Nanobody design against an ArsR-type helix-turn-helix protein

A methionine on one of the target's helices is the landmark of this site, with side chains from all three of the starting nanobody's CDR loops gathered around it. The target is an HTH arsR-type domain-containing protein from Planctomycetota, possibly one domain of a longer chain. All structures and binding outcomes here come from a model, and none is an experimental measurement.

Target sequence: MAKAGRAAFREQAQGFGLLSDPTRLGILSLLAKGPKNVTALCQALGLKQPTVSHHLGLLRMGRLVVGTRQGKAVVYTTDRASLKALASALGKMMPK

Starting nanobody: QVQLQESGGGLVQAGGSLRLSCAASGHTPNIGFMGWFRQAPGKEREFVGAILLKHNLTSYADSVKDRFTISRDNAKNTVYLEMNNLKPEDTAVYYCAAPSNVYDDYTDYDRYKYWGQGTQVTVSS

This is the structural model for those sequences.
Amino acid sequence: MAKAGRAAFREQAQGFGLLSDPTRLGILSLLAKGPKNVTALCQALGLKQPTVSHHLGLLRMGRLVVGTRQGKAVVYTTDRASLKALASALGKMMPK
Amino acid sequence: QVQLQESGGGLVQAGGSLRLSCAASGHTPNIGFMGWFRQAPGKEREFVGAILLKHNLTSYADSVKDRFTISRDNAKNTVYLEMNNLKPEDTAVYYCAAPSNVYDDYTDYDRYKYWGQGTQVTVSS
């Protein structure tokens, strides 16, 4: 029980750590409005491709975004289940 | 320049386990990302998994998820691939690799600049 609980907190901490960056929050907010490729995210955020692509790599490793190849480009969406799990975890920490 | 060397490959029965090692050496203190790839005969290299060393964040291909685990040893500058419940389709040459930088397409082997020479894993039925 305690061992399983600590493993769950480690996973939550990793997810919240991924959310603790303004660029990554911006990416997630944009993807909440619909699928976008790297170019569209760069234009919307006013950032260069290596910066946005790096943050997308972190979000993809942390399973907060999903990349799907469509022709020559990869199109990104949010992982709704993963984001909902973090929201639920935060909700459980609220006083009643 | 980074130099990578895999070890720990061998012959194992289906259902068995192996641990591969990737030792990194060289003068790039900012290498924070290590990937594992494999190549079966007649096939292209495919992504197995990766670790972002700074945060111990890991990602795995669906075909190996829950069977393979990537970890590291800070003291030895070594990354491990623990392979459990091995299947004959896991037979391949396994490579560790490092990119010049971490990008969203980290599963694409073309992003990786530095490669080890590979270690053979053979899973018999």

Numbering runs sequentially along each chain, without an antibody numbering scheme. The methionine is target M61, and binder F33, L57, S59 and Y106 rest against it. In CDR3, binder V102 and Y103 reach target H54 and P50, while D104 lies against target S53, L56 and Y76. Every change is in the binder. Each variant is made from, and compared with, the baseline, meaning the best design so far.

1. Q: How does V102L, in CDR3, compare with the starting design?
A: It is computed to be favorable. Valine makes a backbone hydrogen bond to target H54, whereas leucine is modelled without that bond but nestles against target H54, G57 and L58. Glycine has no side chain, so G57 leaves room on the helix surface, and the longer leucine probably covers that space better. V102L is carried into the baseline.

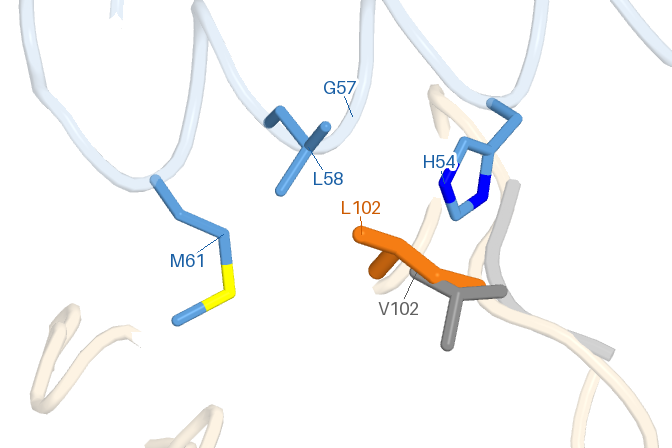
V102L, with the old side chain in gray, the new one in orange, and target H54, G57, L58 and M61 in blue. These views use one predicted model apiece and draw its polar contacts as dashes; the text counts only contacts that most of the models share.

2. Q: What follows from G32E in CDR1 together with N101K in CDR3?
A: The calculation favors the pair. Neither original residue keeps up a contact with the target. Now E32 grazes target H54, and K101 lies against it. Binder L102 trades its packing against H54 for the backbone hydrogen bond, and Y103 gains contact with target P50. Lysine's long chain can cover a histidine ring, which may help, but the credit cannot be divided between the changes. Both join the baseline.

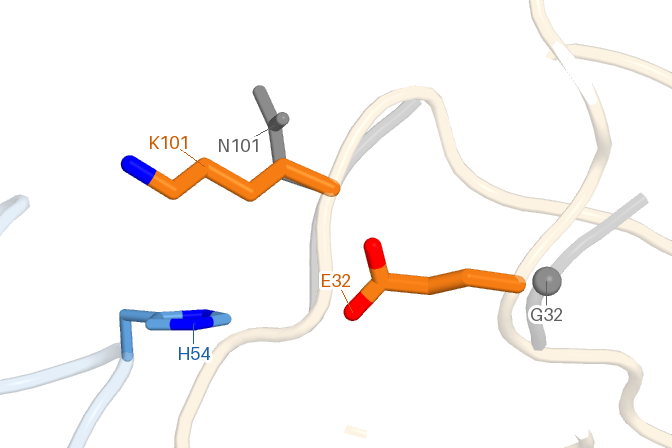
N101K and G32E beside target H54.

3. Q: What is the effect of F33L in CDR1 with D108L in CDR3?
A: This variant is far inferior by the score, and the baseline stands. L33 only brushes target M61, where phenylalanine sat firmly, and L108 meets M61 from a previously unengaged position. CDR2 rearranges: binder L52 and H55 reach target M61 and L58, but the backbone hydrogen bonds from H55 to target Q14 and from T58 to target R63 disappear, as does L57's contact with target G62. The new hydrophobic contacts seem to come at the cost of CDR2's seating.

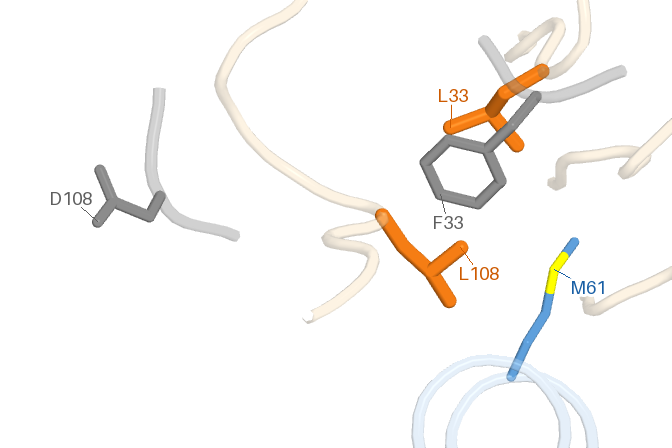
F33L and D108L around target M61.

4. Q: How do the CDR3 changes D104S and Y106P fare together?
A: They are strongly disfavored by the calculation, and neither is kept. In the baseline, D104 hydrogen-bonds to target S53, R60 and Y76, and Y106 lies against target R60 and M61. The model cannot place the variant reliably, so its contacts are unknown. Proline removes a broad aromatic surface and constrains the backbone, a plausible cause, though serine may contribute.

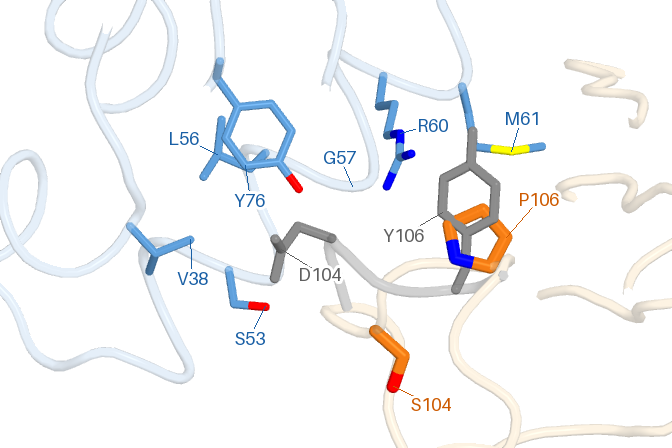
D104S and Y106P laid onto the earlier design's pose, near target S53, L56, R60, M61 and Y76.

5. Q: What does L102K do?
A: It is computed to be highly unfavorable, so leucine stays. Leucine covers target G57 and L58 and bonds to H54 through the backbone, while the lysine variant has no dependable predicted placement. A charged amine is costly to bury without a partner, which probably makes it a poor match for this nonpolar patch.

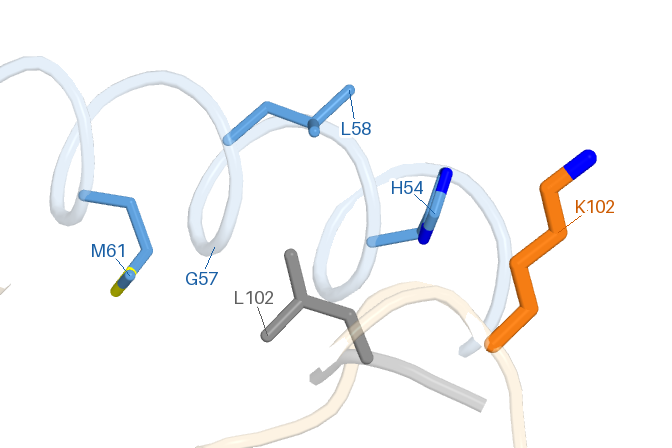
L102K laid onto the earlier design's pose, facing target H54, G57, L58 and M61.

6. Q: How does T107D, in CDR3, compare with the baseline?
A: The two are about level by the score. Threonine has no lasting target contact, and aspartate forms a salt bridge with target R60. An exposed ion pair competes with water, which may explain why it brings no clear gain. The change is not carried forward.

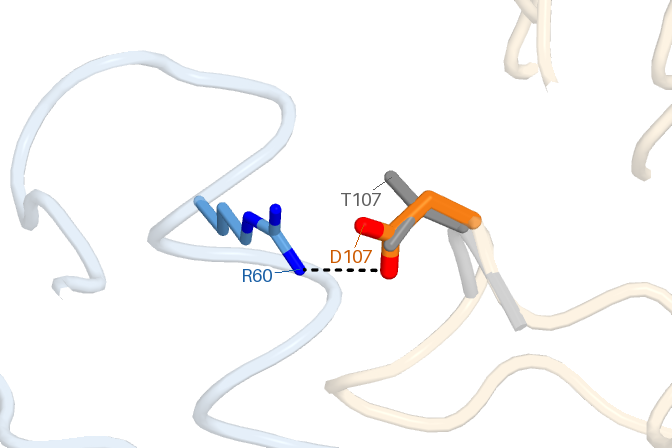
T107D next to target R60.

7. Q: What happens with L102V, which restores the starting residue?
A: The calculation disfavors it, and leucine is retained. Valine keeps the backbone hydrogen bond to target H54 and the contact with G57, but falls short of target L58. Together with variant 1, this suggests that reaching L58 is what makes leucine the better fit.

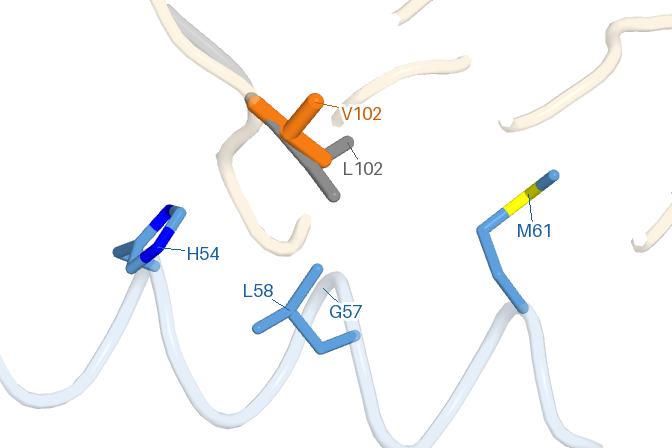
L102V with target H54, G57, L58 and M61.

8. Q: What is the result of D104A?
A: It is computed to be roughly neutral, so the baseline keeps aspartate. Alanine gives up the side-chain hydrogen bonds to target S53 and Y76. It preserves the backbone bonds to target S53 and R60 and still fits against S53, L56 and Y76, while binder L102 picks up target M61. The carboxylate thus appears dispensable, with backbone geometry and close fit doing much of the work.

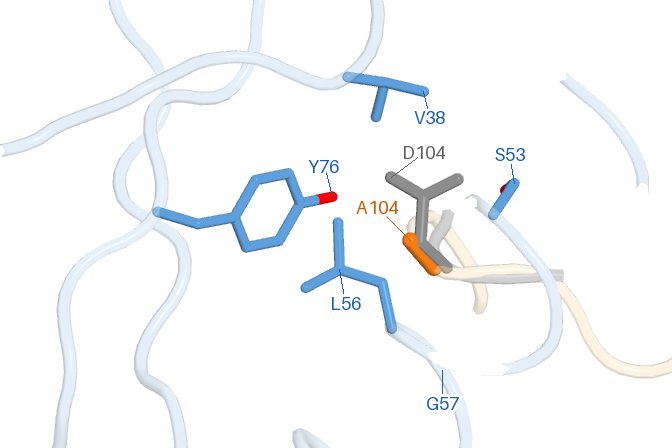
D104A among target V38, S53, L56, G57 and Y76.

9. Q: And D104P, at the same position?
A: Proline is far inferior by the score and is not adopted. It still touches target S53, L56 and Y76 and keeps the backbone bond to R60, but the hydrogen bonds to S53 and Y76 are gone. Binder K101 and L102 also lose their links to target H54, and Y103 leaves P50. Unlike alanine, proline has no backbone NH to donate, so the lost main-chain pairing with S53 is the likely cause.

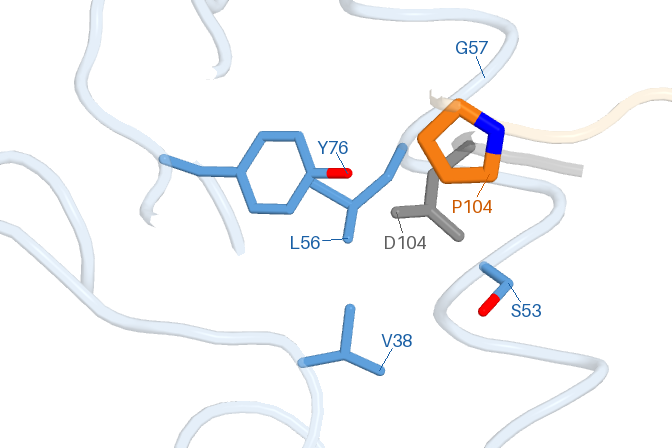
D104P among target V38, S53, L56, G57 and Y76.

10. Q: What comes of combining H55G in CDR2 with D104A?
A: The calculation shows no clear preference, and the baseline is unchanged. G55 makes the same backbone hydrogen bond to target Q14 as histidine, so that link does not need the ring. A104 behaves as in variant 8, losing the side-chain bonds while keeping the backbone ones, and binder L102 again reaches target M61.

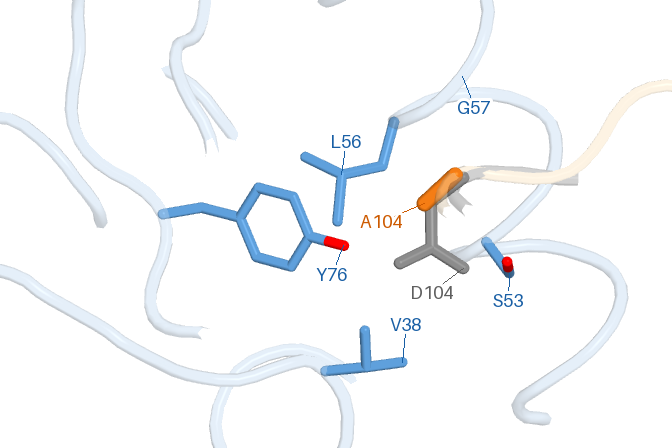
D104A in this paired variant, with target V38, S53, L56, G57 and Y76.

11. Q: How does L57Y, in CDR2, fare?
A: It is heavily disfavored by the calculation, so L57 remains. Leucine sits against target M61 and G62, whereas the tyrosine variant yields no trustworthy binding arrangement. Contact with a glycine implies a close approach to the target's backbone, and a large, rigid ring with a polar tip may not fit there.

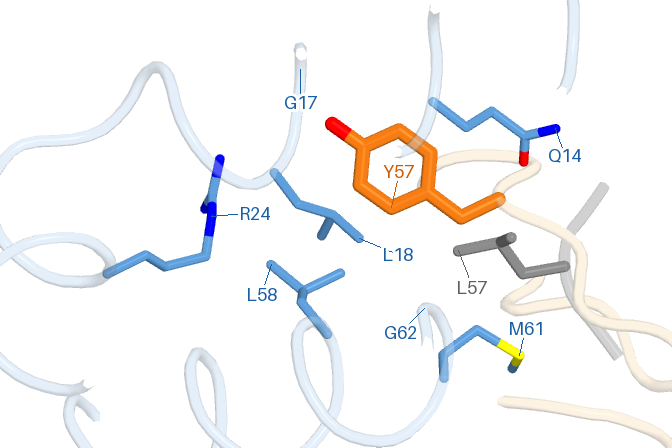
L57Y with nearby target residues, including Q14, L18, L58, M61 and G62.

12. Q: What about H55G together with T107D?
A: This pair is computed to make little difference and is not kept. Glycine preserves the backbone hydrogen bond to target Q14, and D107 adds the salt bridge to target R60 that threonine lacks. Both observations agree with the earlier variants containing these changes.

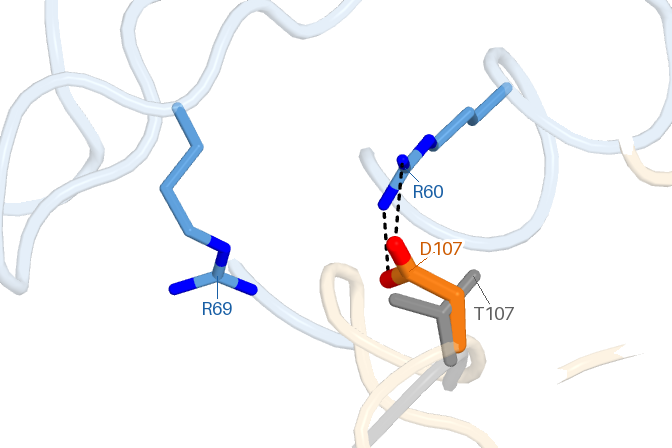
T107D with target R60 and R69.

13. Q: What results from N56G in CDR2 with T107D?
A: The variant is on a par with the baseline by the score, and does not replace it. Binder position 56 stays out of regular contact with the target as either asparagine or glycine. D107 again pairs with target R60, and again the added contact brings no evident predicted benefit.

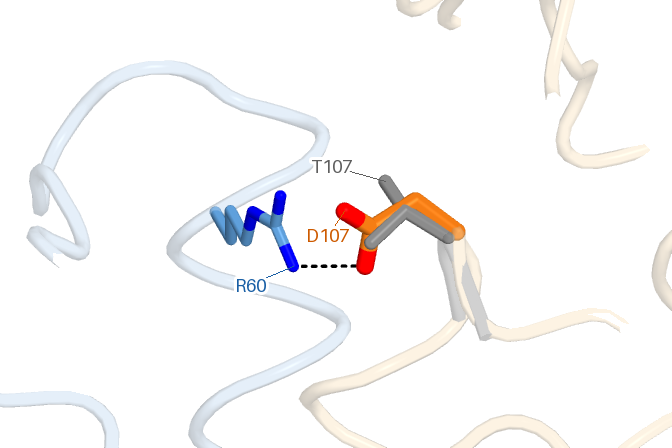
T107D in this variant, beside target R60.

14. Q: How do S59I in CDR2 and Y103R in CDR3 perform together?
A: They are computed to be very unfavorable, and both are dropped. In the baseline, binder S59 touches target M61 and Y103 rests against target P50. The variant's placement is too uncertain to give contacts. Branched isoleucine could crowd M61, or arginine could be unwelcome near the target's positive charges, but this pair alone cannot distinguish those explanations.

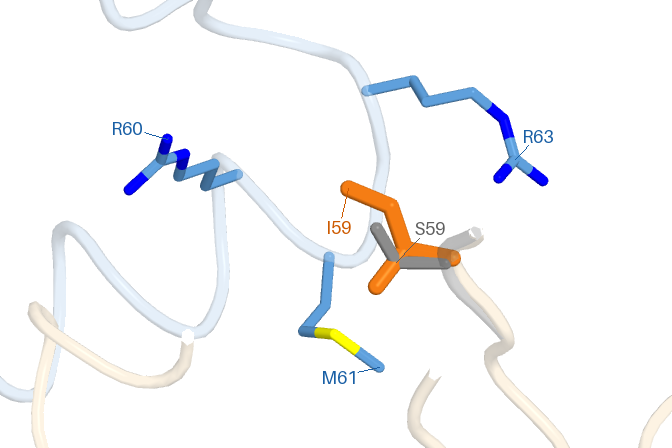
S59I laid onto the earlier design's pose, near target R60, M61 and R63.

15. Q: What is the effect of E32R with K101L?
A: The calculation disfavors them by a wide margin, leaving E32 and K101 in place. R32 skims target H54 much as glutamate does, but L101 contacts target P50 where lysine covered H54. Binder L102 loses its backbone bond to H54. CDR2 shifts much as in variant 3: L52 and H55 gain contacts around target L58 and M61, while H55 loses Q14 and L57 loses G62. The binder seems to be reseated, and either change could be responsible.

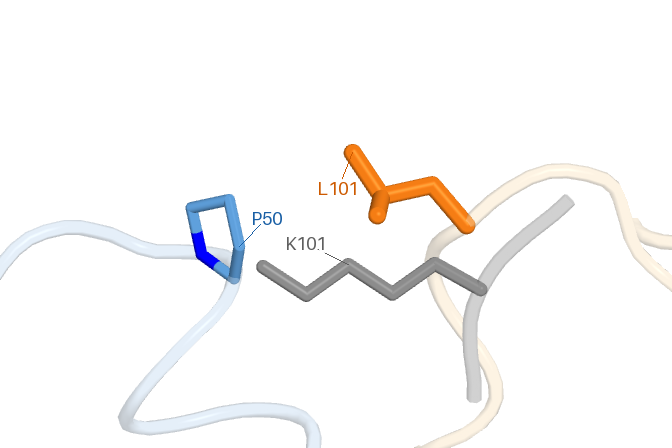
K101L near target P50, with the old binder laid onto the new pose.

16. Q: What happens when L102F is paired with D104N?
A: The result is markedly inferior by the score and is discarded. F102 spreads over target G57, L58 and M61 but lacks the backbone bond to H54, and binder K101 leaves H54 too. N104 retains contacts with target L56, R60 and Y76, yet loses S53 entirely. Since alanine is tolerated at 104, the missing charge is an unlikely explanation. The bulky ring may push CDR3 out of position, although asparagine's role is not isolated.

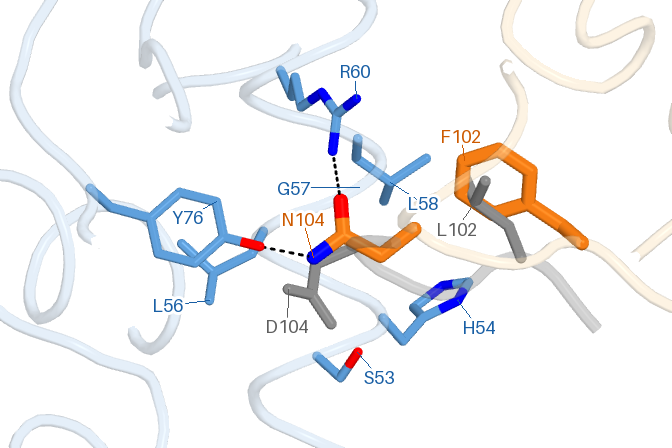
D104N and L102F with target S53, H54, L56, G57, L58, R60 and Y76.

17. Q: How does F33L fare on its own?
A: It is neither favored nor disfavored to any clear degree, so F33 stays. Leucine, also hydrophobic, maintains contact with target M61. Binder L102 swaps its backbone bond to target H54 for packing, while K101 loses H54 and Y103 loses P50, evidently at little net cost. The large drop in variant 3 therefore probably reflects D108L or the combination.

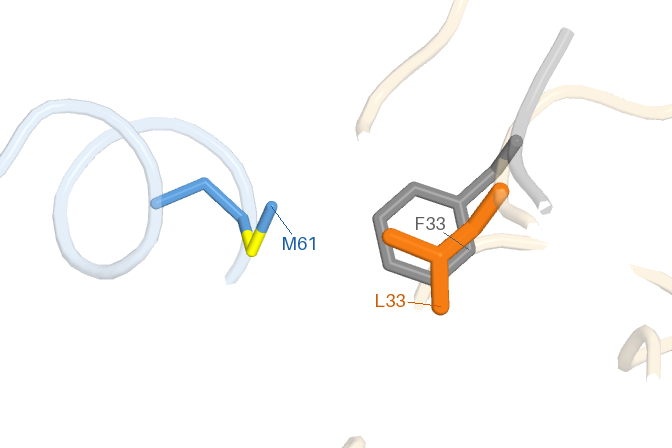
F33L against target M61.

18. Q: What does Y103R do alone?
A: It is computed to be about neutral and is not carried forward. Tyrosine's contact with target P50 gives way to glancing contacts with target S53 and G57, and binder L102 gains M61. The aromatic ring appears optional, which points to S59I, alone or in combination, as the problem in variant 14.

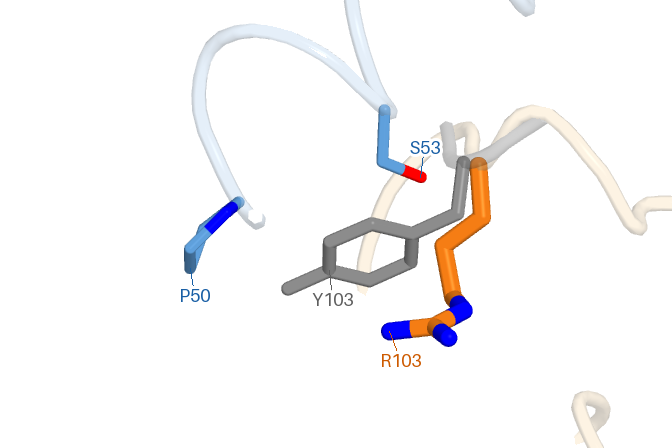
Y103R near target P50 and S53.

The best design overall is variant 2, carrying G32E, N101K and V102L. It is far superior to the start by the score, and its predicted interface has moderate confidence.

Final sequence: QVQLQESGGGLVQAGGSLRLSCAASGHTPNIEFMGWFRQAPGKEREFVGAILLKHNLTSYADSVKDRFTISRDNAKNTVYLEMNNLKPEDTAVYYCAAPSKLYDDYTDYDRYKYWGQGTQVTVSS

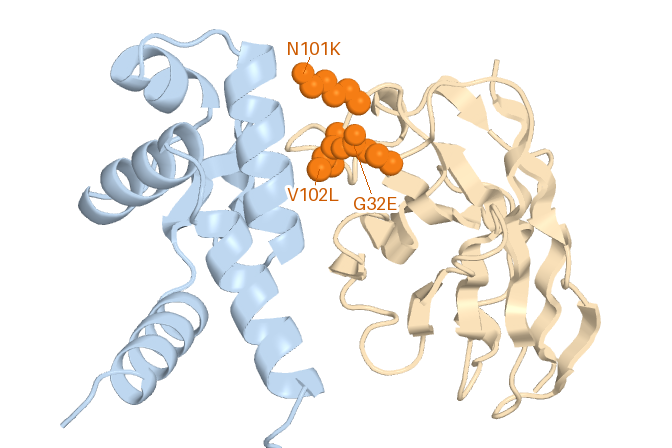
The final complex, with the target in pale blue, the binder in pale orange, and side chains that differ from the start as orange spheres.

For this target, the predictions favor hydrophobic cover along the helix from H54 to G62, secured by backbone hydrogen bonds. Binder position 102 does best with leucine, which reaches target G57 and L58; valine is inferior and lysine much more so. Position 104 needs a backbone able to pair with target S53, and accepts aspartate or alanine but not proline. E32 and K101 are favored as a pair beside target H54.

Around target M61, the predictions support phenylalanine or leucine at binder position 33 and leucine rather than tyrosine at 57. Keeping the small S59 and aromatic Y106 is prudent, though both were changed only in pairs. D108L and L102F deserve caution on similarly paired evidence. Positions 55, 56, 103 and 107 tolerate the changes tried, and a salt bridge to target R60 offers no clear computed gain. Above all, the predictions argue against changes that break the backbone pairing with target S53 or move CDR2 away from target Q14 and G62, even when they add hydrophobic contacts elsewhere.